The target is an HTH-like domain-containing protein from Alphaproteobacteria, possibly a single domain of it: MTTDQLAQILKGRYANAGRGLTVTSVHLFGIEFAEALKGHPLKEICAHANVPVSYHTEIHKGMKLSPFVTLKP

The starting binder is a 117-residue nanobody (VHH): QVQLVESGGGLVQAGGSLRLSCAASGIEIFLYYLAWYRQDPGKQRALVARITLTGRTYYDDSVKGRFTISRDNAKNTVHLQMNSLKPEDTAVYYCNARLFGETDGYWGQGTQVTVSS

The site on the target combines helical residues (Gln5, Gln8, Ile9, Arg13, Leu28, Glu32 and Phe33) with loop residues (Met1 and Thr70 through Pro73). All three of the nanobody's binding loops, CDR1, CDR2 and CDR3, reach it. Numbering is sequential along each chain and follows no antibody scheme, and every replacement is in the binder. The structures and binding effects described here are inferred by computation, not observed.

## Step 1: Leu31Ala

Leu31, in CDR1, rests against the target's Gln8 and Ile9. Entry for the Leu31Ala variant: predicted to be a greatly impaired binder. It cannot be placed reliably on the target. Alanine probably gives up leucine's nonpolar contact with the helix while offering nothing in exchange. The starting design stays.

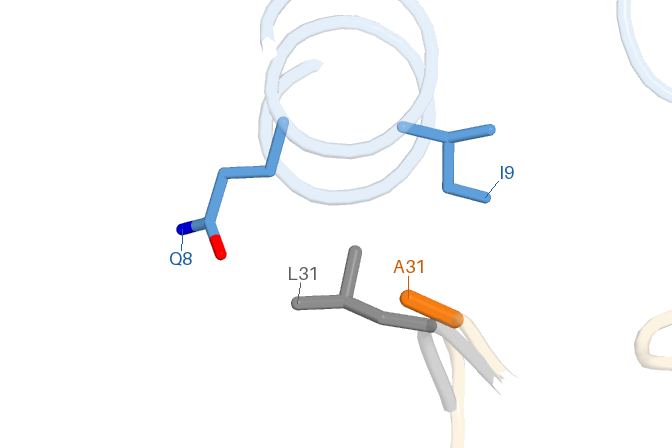
Leu31Ala laid onto the earlier pose near Gln8 and Ile9, with the old side chain gray, the new one orange and target residues blue. Each close-up shows one of several predicted models, with close polar atoms joined by dashes; a bond that most other predictions lack is treated as absent in the text.

## Step 2: Arg50Lys

Arg50, in CDR2, lies against the target's Pro73. Per the model, binding after Arg50Lys moves neither up nor down relative to the best design so far. Lysine only grazes Pro73, which suggests that arginine's particular contact adds little. The replacement is not kept.

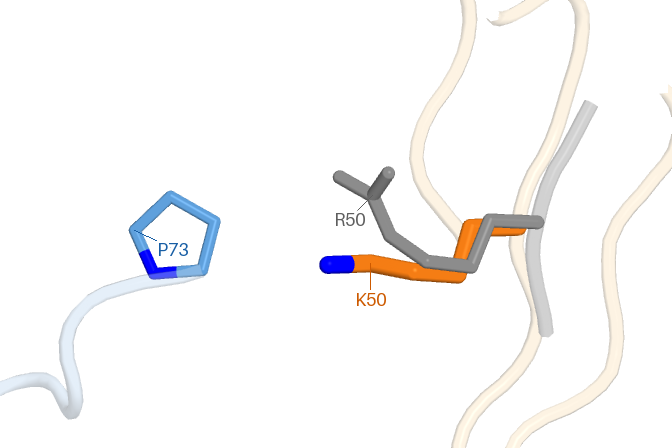
Arg50Lys beside the target's Pro73.

## Step 3: Arg50Leu and Leu53Tyr

In CDR2, Arg50 meets the target's Pro73, and Leu53 touches its Ile9 and Phe33. The variant with Arg50Leu and Leu53Tyr is predicted to bind the target far worse, and no dependable pose emerges. A bulky tyrosine may crowd the nonpolar patch at Ile9 and Phe33, though this step cannot separate the two replacements. Both are dropped.

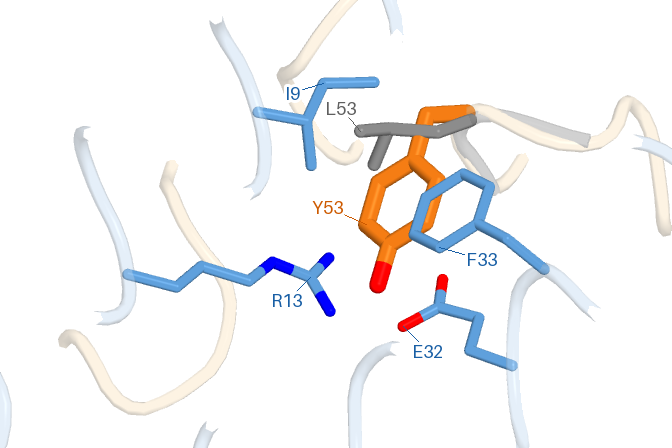
Leu53Tyr laid onto the earlier pose, with the target's Ile9, Arg13, Glu32 and Phe33.

## Step 4: Arg50Lys, Thr54Val and Gly55Leu

Of these CDR2 residues, Arg50 touches the target's Pro73, Thr54 touches its Phe33, and Gly55 has no lasting contact. Once Arg50Lys, Thr54Val and Gly55Leu are introduced, the nanobody becomes a tighter binder in the prediction.

Lys50 skims Pro73, Val54 keeps the Phe33 contact, and Leu55 finds no steady partner. Since Arg50Lys alone was neutral, the gain probably comes from the other two. Valine swaps threonine's hydroxyl for a methyl, which should suit an aromatic neighbour, but leucine could also be reshaping the loop. All three enter the new best design so far.

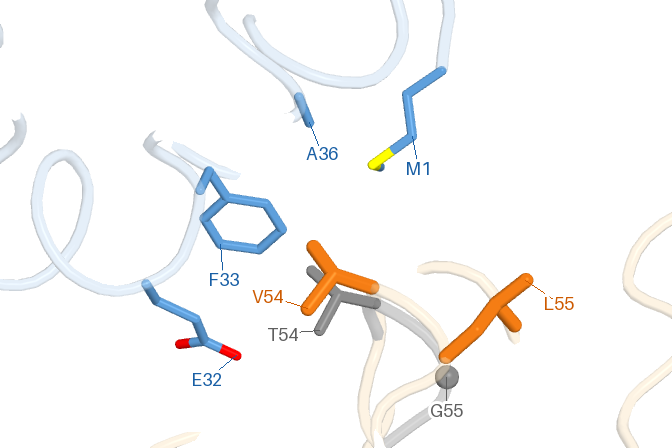
Thr54Val and Gly55Leu, with the target's Met1, Glu32, Phe33 and Ala36.

## Step 5: Leu31Ala

Leu31 still contacts the target's Gln8 and Ile9, and Leu31Ala is now tried alongside the revised CDR2. The computed verdict: a severely impaired binder. Again the pose is unreliable, so the CDR2 changes apparently cannot make up for alanine here. Leu31 stays.

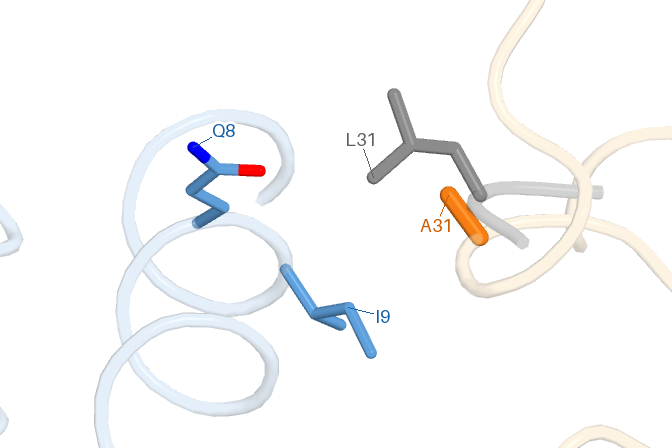
Leu31Ala near the target's Gln8 and Ile9.

## Step 6: Leu53Pro

Leu53 spans the target's Ile9 and Phe33. Per the model, binding after Leu53Pro moves upward relative to the best design so far. Pro53 keeps Phe33 but gives up Ile9, so added contact does not explain the gain. Proline restricts the backbone and may hold CDR2 in a shape that fits, while still presenting a nonpolar ring to Phe33. It is carried forward.

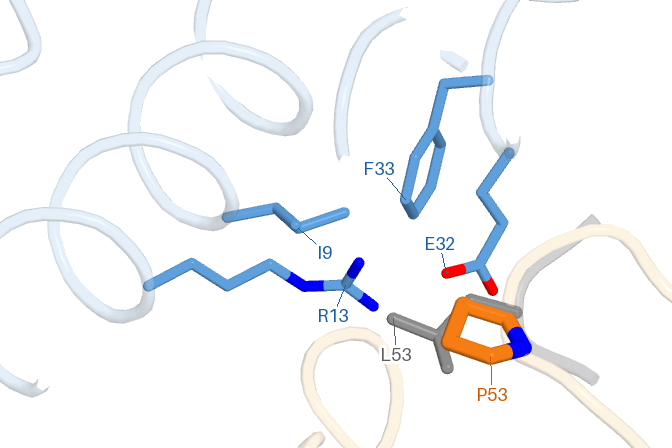
Leu53Pro, with the target's Ile9, Arg13, Glu32 and Phe33.

## Step 7: Phe30Leu, Tyr33Thr and Val54Ser

In CDR1, Phe30 covers the target's Gln5, Gln8 and Ile9, while Tyr33 hydrogen-bonds to its Arg13 and Glu32. The binder's Val54 sits on target Phe33. The variant with Phe30Leu, Tyr33Thr and Val54Ser is expected to bind much worse.

Leu30 loses Gln8, Thr33 makes no sustained contact, and the binder's Phe100 comes off target Leu28. Ser54 touches Phe33 and Glu32 and hydrogen-bonds to the latter. That bond seems a poor trade for the reach of two aromatic side chains, although no one replacement can be blamed. None is kept.

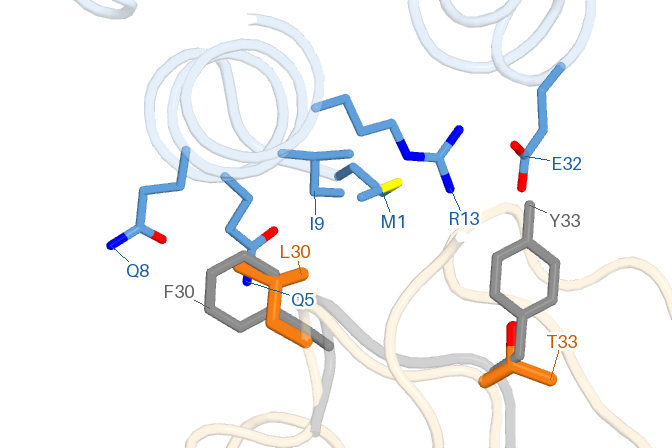
Phe30Leu and Tyr33Thr, with the target's Met1, Gln5, Gln8, Ile9, Arg13 and Glu32.

## Step 8: Leu31Pro and Lys50Leu

Leu31 leans on the target's Gln8 and Ile9, and Lys50 just reaches its Pro73. With Leu31Pro and Lys50Leu introduced, the nanobody is modelled as a tighter binder.

Leu50 settles against Pro73, a sensible pairing of nonpolar side chains. Pro31 only brushes Ile9, and the binder's Tyr33 loses its hydrogen bond to target Arg13. Proline may compensate for lost contact by stiffening CDR1, as alanine could not. The credit cannot be divided, and both replacements join the best design so far.

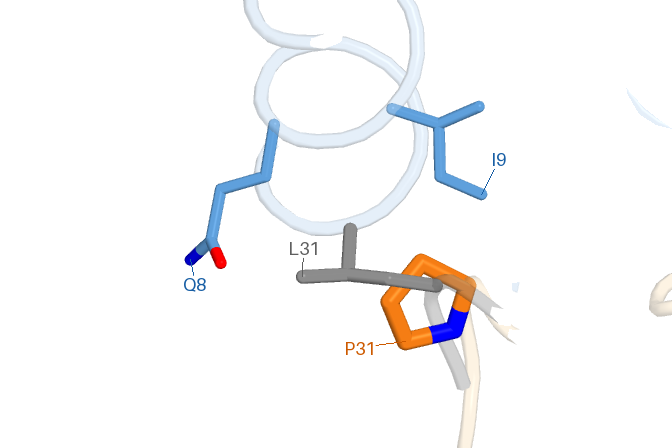
Leu31Pro near the target's Gln8 and Ile9.

## Step 9: Pro53His, Tyr58Phe and Arg98Lys

Pro53 contacts the target's Phe33. Tyr58, in CDR2, lies against target Pro73, which Arg98 of CDR3 touches lightly. Entry for the variant with Pro53His, Tyr58Phe and Arg98Lys: predicted to be strongly impaired. Its placement is too uncertain to read contacts from. Losing proline's constraint is a plausible cause, but the two milder replacements may contribute. All are discarded.

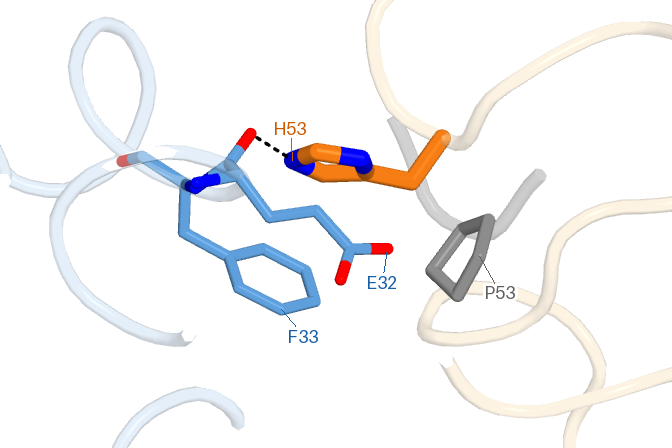
Pro53His near the target's Glu32 and Phe33.

## Step 10: Leu50Arg and Val54Thr

Leu50 rests on the target's Pro73 and Val54 on its Phe33. Leu50Arg and Val54Thr restore the starting residues, and per the model, binding moves downward. Arg50 makes only glancing contact with Pro73, while Thr54 touches Glu32 as well as Phe33. The hydrogen bond from binder Tyr33 to target Arg13 returns without rescuing the design. Nonpolar side chains thus appear preferable at one or both positions, and Leu50 and Val54 stay.

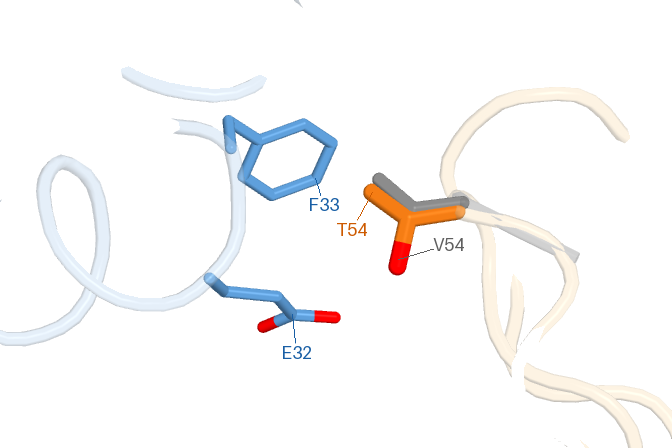
Val54Thr near the target's Glu32 and Phe33.

## Step 11: Arg56Lys and Tyr58Asn

In CDR2, Arg56 grazes the target's Thr70 and Tyr58 lies against its Pro73. The variant with Arg56Lys and Tyr58Asn is predicted to bind worse. Neither new residue holds a contact. Aromatic rings pair well with proline, so losing tyrosine is a reasonable explanation, though the arginine may matter too. Neither replacement is kept.

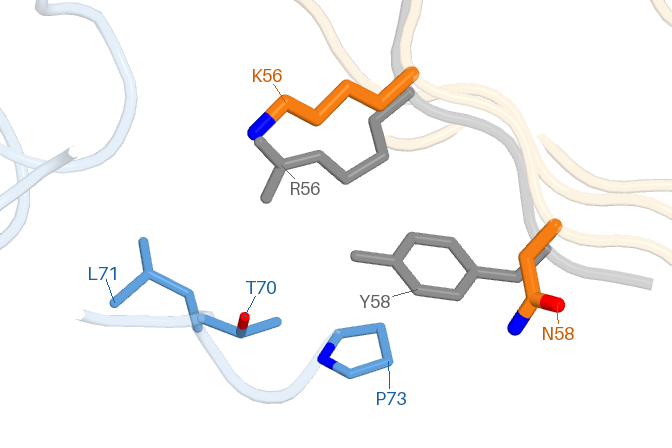
Tyr58Asn and Arg56Lys, with the target's Thr70, Leu71 and Pro73.

## Step 12: Val54His and Arg56Gly

Val54 meets the target's Phe33, and Arg56 lightly touches its Thr70. Once Val54His and Arg56Gly are introduced, the nanobody becomes a far weaker binder by prediction, with no trustworthy pose. Histidine may be too large or polar beside Phe33, and glycine may loosen CDR2. The best design so far is unchanged.

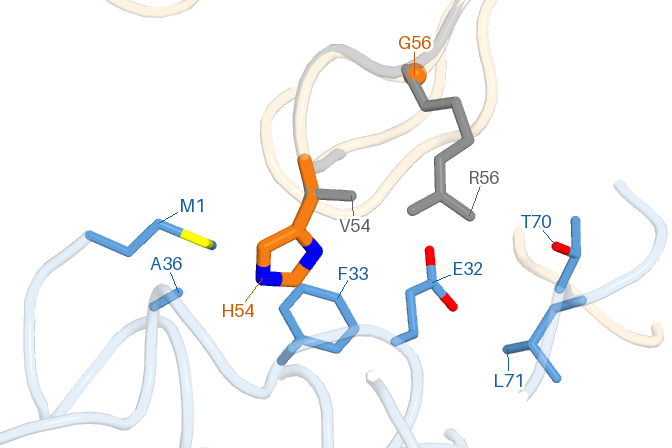
Val54His and Arg56Gly laid onto the earlier pose, with the target's Met1, Glu32, Phe33, Ala36, Thr70 and Leu71.

## Step 13: Leu50Ile, Arg56His and Arg98Leu

Leu50 sits against the target's Pro73, while Arg56 and Arg98 skim its Thr70 and Pro73, respectively. For Leu50Ile, Arg56His and Arg98Leu together, the computed verdict is a heavily impaired binder. The model finds no convincing arrangement, so contacts cannot show why. Isoleucine's different branching or the loss of either arginine could be responsible. All three are dropped.

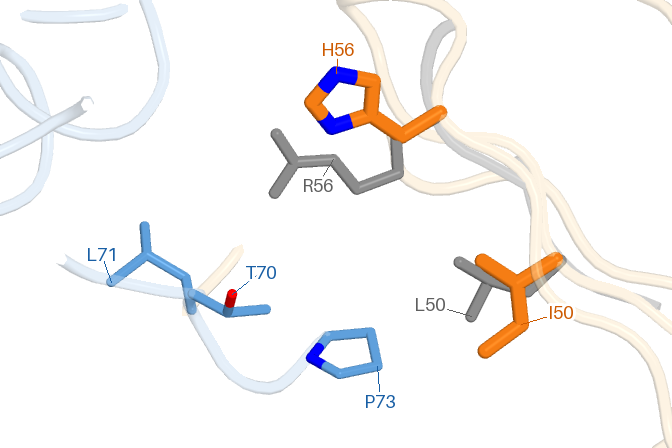
Leu50Ile and Arg56His laid onto the earlier pose, with the target's Thr70, Leu71 and Pro73.

## Step 14: Arg56Asn

Arg56, with its light touch on the target's Thr70, is now replaced alone. Per the model, binding after Arg56Asn moves sharply downward. Asn56 has no stable contact, but losing so faint an interaction hardly explains the drop. A long, positively charged side chain may support the loop or the electrostatic fit, which would agree with the milder decline of the variant containing Lys56. Arg56 stays.

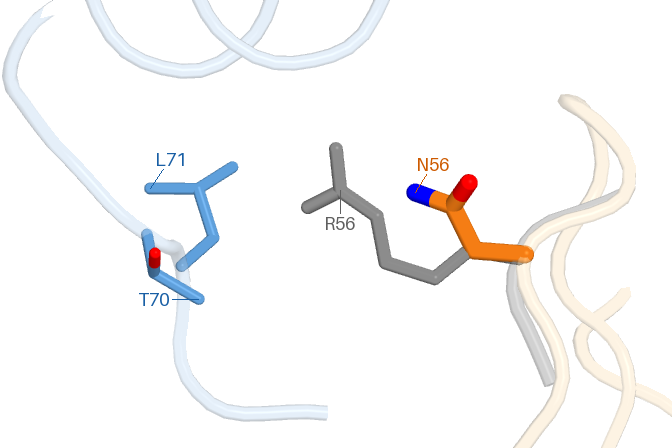
Arg56Asn near the target's Thr70 and Leu71.

## Step 15: Phe30Val and Phe100Tyr

Phe30 covers the target's Gln5, Gln8 and Ile9, and Phe100, in CDR3, lies against its Arg13 and Leu28. The variant with Phe30Val and Phe100Tyr is expected to bind worse. Val30 reaches only Gln5. Tyr100 keeps Arg13 and hydrogen-bonds to the backbone of target Lys72, but leaves Leu28. The new bond probably fails to repay the nonpolar contact lost across the two positions. Both phenylalanines stay.

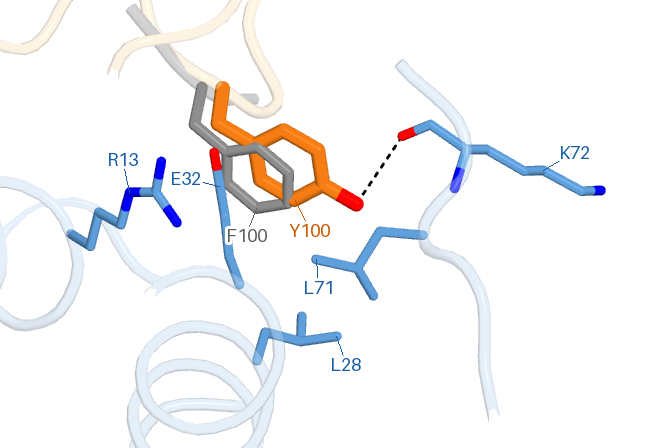
Phe100Tyr, with the target's Arg13, Leu28, Glu32, Leu71 and Lys72.

## Step 16: Phe30Tyr, Pro31Ile and Pro53Asn

Phe30 contacts the target's Gln5, Gln8 and Ile9, Pro31 brushes Ile9, and Pro53 meets target Phe33. With Phe30Tyr, Pro31Ile and Pro53Asn introduced, the nanobody becomes a much weaker binder in the model.

Tyr30 loses Gln8, yet Ile31 sits more fully on Ile9, and Asn53 keeps Phe33 while hydrogen-bonding to target Arg13. These contacts do not account for so large a decline. Removing both prolines may leave the loops too flexible, though Tyr30 could share the cost. None is carried forward.

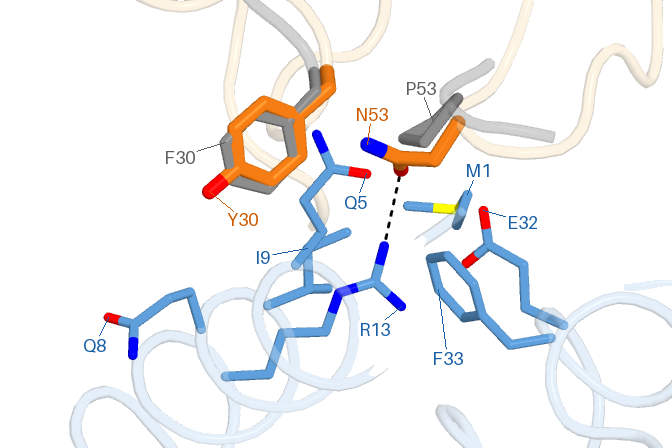
Phe30Tyr and Pro53Asn, with the target's Met1, Gln5, Gln8, Ile9, Arg13, Glu32 and Phe33.

## Step 17: Phe30Asn, Arg56Met and Tyr58Trp

Phe30 lies across the target's Gln5, Gln8 and Ile9, Arg56 grazes its Thr70, and Tyr58 rests on its Pro73. Entry for the variant with Phe30Asn, Arg56Met and Tyr58Trp: predicted to be greatly impaired. It has no reliable pose. Asparagine lacks phenylalanine's broad face, methionine lacks arginine's charge, and tryptophan may crowd Pro73, so any of them could contribute. All are discarded.

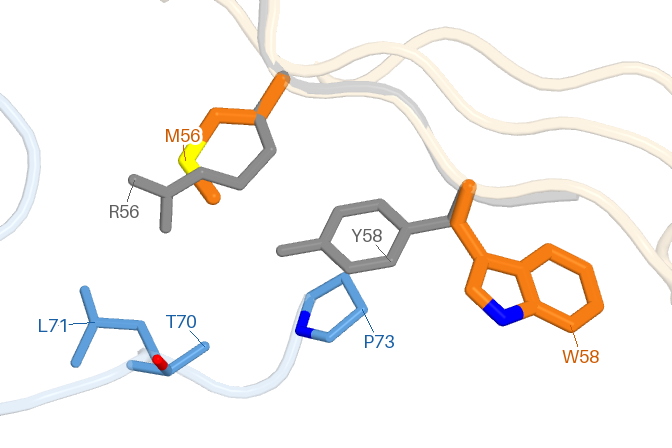
Tyr58Trp and Arg56Met laid onto the earlier pose, with the target's Thr70, Leu71 and Pro73.

## The final design

The best design overall comes from step 8 and differs from the start by Leu31Pro, Arg50Leu, Leu53Pro, Thr54Val and Gly55Leu. It is predicted to bind far better than the starting nanobody, and its interface is modelled with confidence.

Its sequence is: QVQLVESGGGLVQAGGSLRLSCAASGIEIFPYYLAWYRQDPGKQRALVALITPVLRTYYDDSVKGRFTISRDNAKNTVHLQMNSLKPEDTAVYYCNARLFGETDGYWGQGTQVTVSS

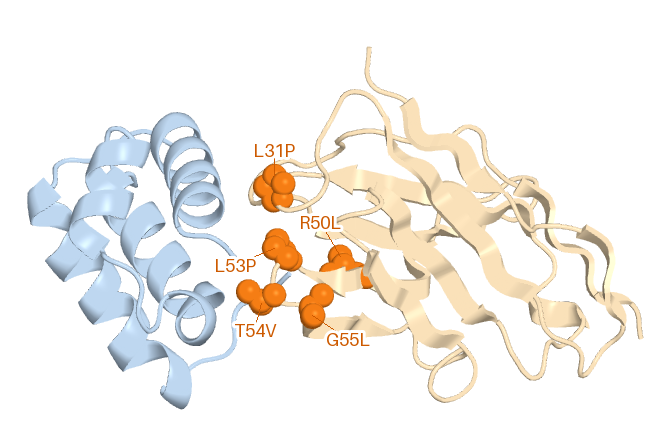
The whole final complex, with the target pale blue, the binder pale orange and side chains that differ from the start as orange spheres.

## What this target wants from a binder

The predictions favor a largely nonpolar interface. The binder's Phe30 covers the target's Gln5, Gln8 and Ile9, and Phe100 lies on target Arg13 and Leu28. Compact Pro53 and Val54 meet target Phe33, while Leu50, Tyr58 and the binder's Tyr33 gather around target Pro73. That Tyr33 also hydrogen-bonds to target Glu32. The case for keeping these aromatic residues rests on combined replacements, so their individual worth is uncertain.

Proline is favored at binder position 53, where it helps by itself, and at 31 in company with Leu50, possibly because it steadies the loops. Arg56 is worth keeping despite its faint contact, whereas Leu55 has no demonstrated role.

The clearest things to avoid are alanine at 31 and asparagine at 56, each predicted to be very costly alone. Variants with larger rings at 53 or 54, or smaller side chains at 30, also fare poorly, though always alongside other changes. Extra hydrogen bonds do not rescue any variant here, so the predictions favor preserving nonpolar contact and loop shape over adding polar partners.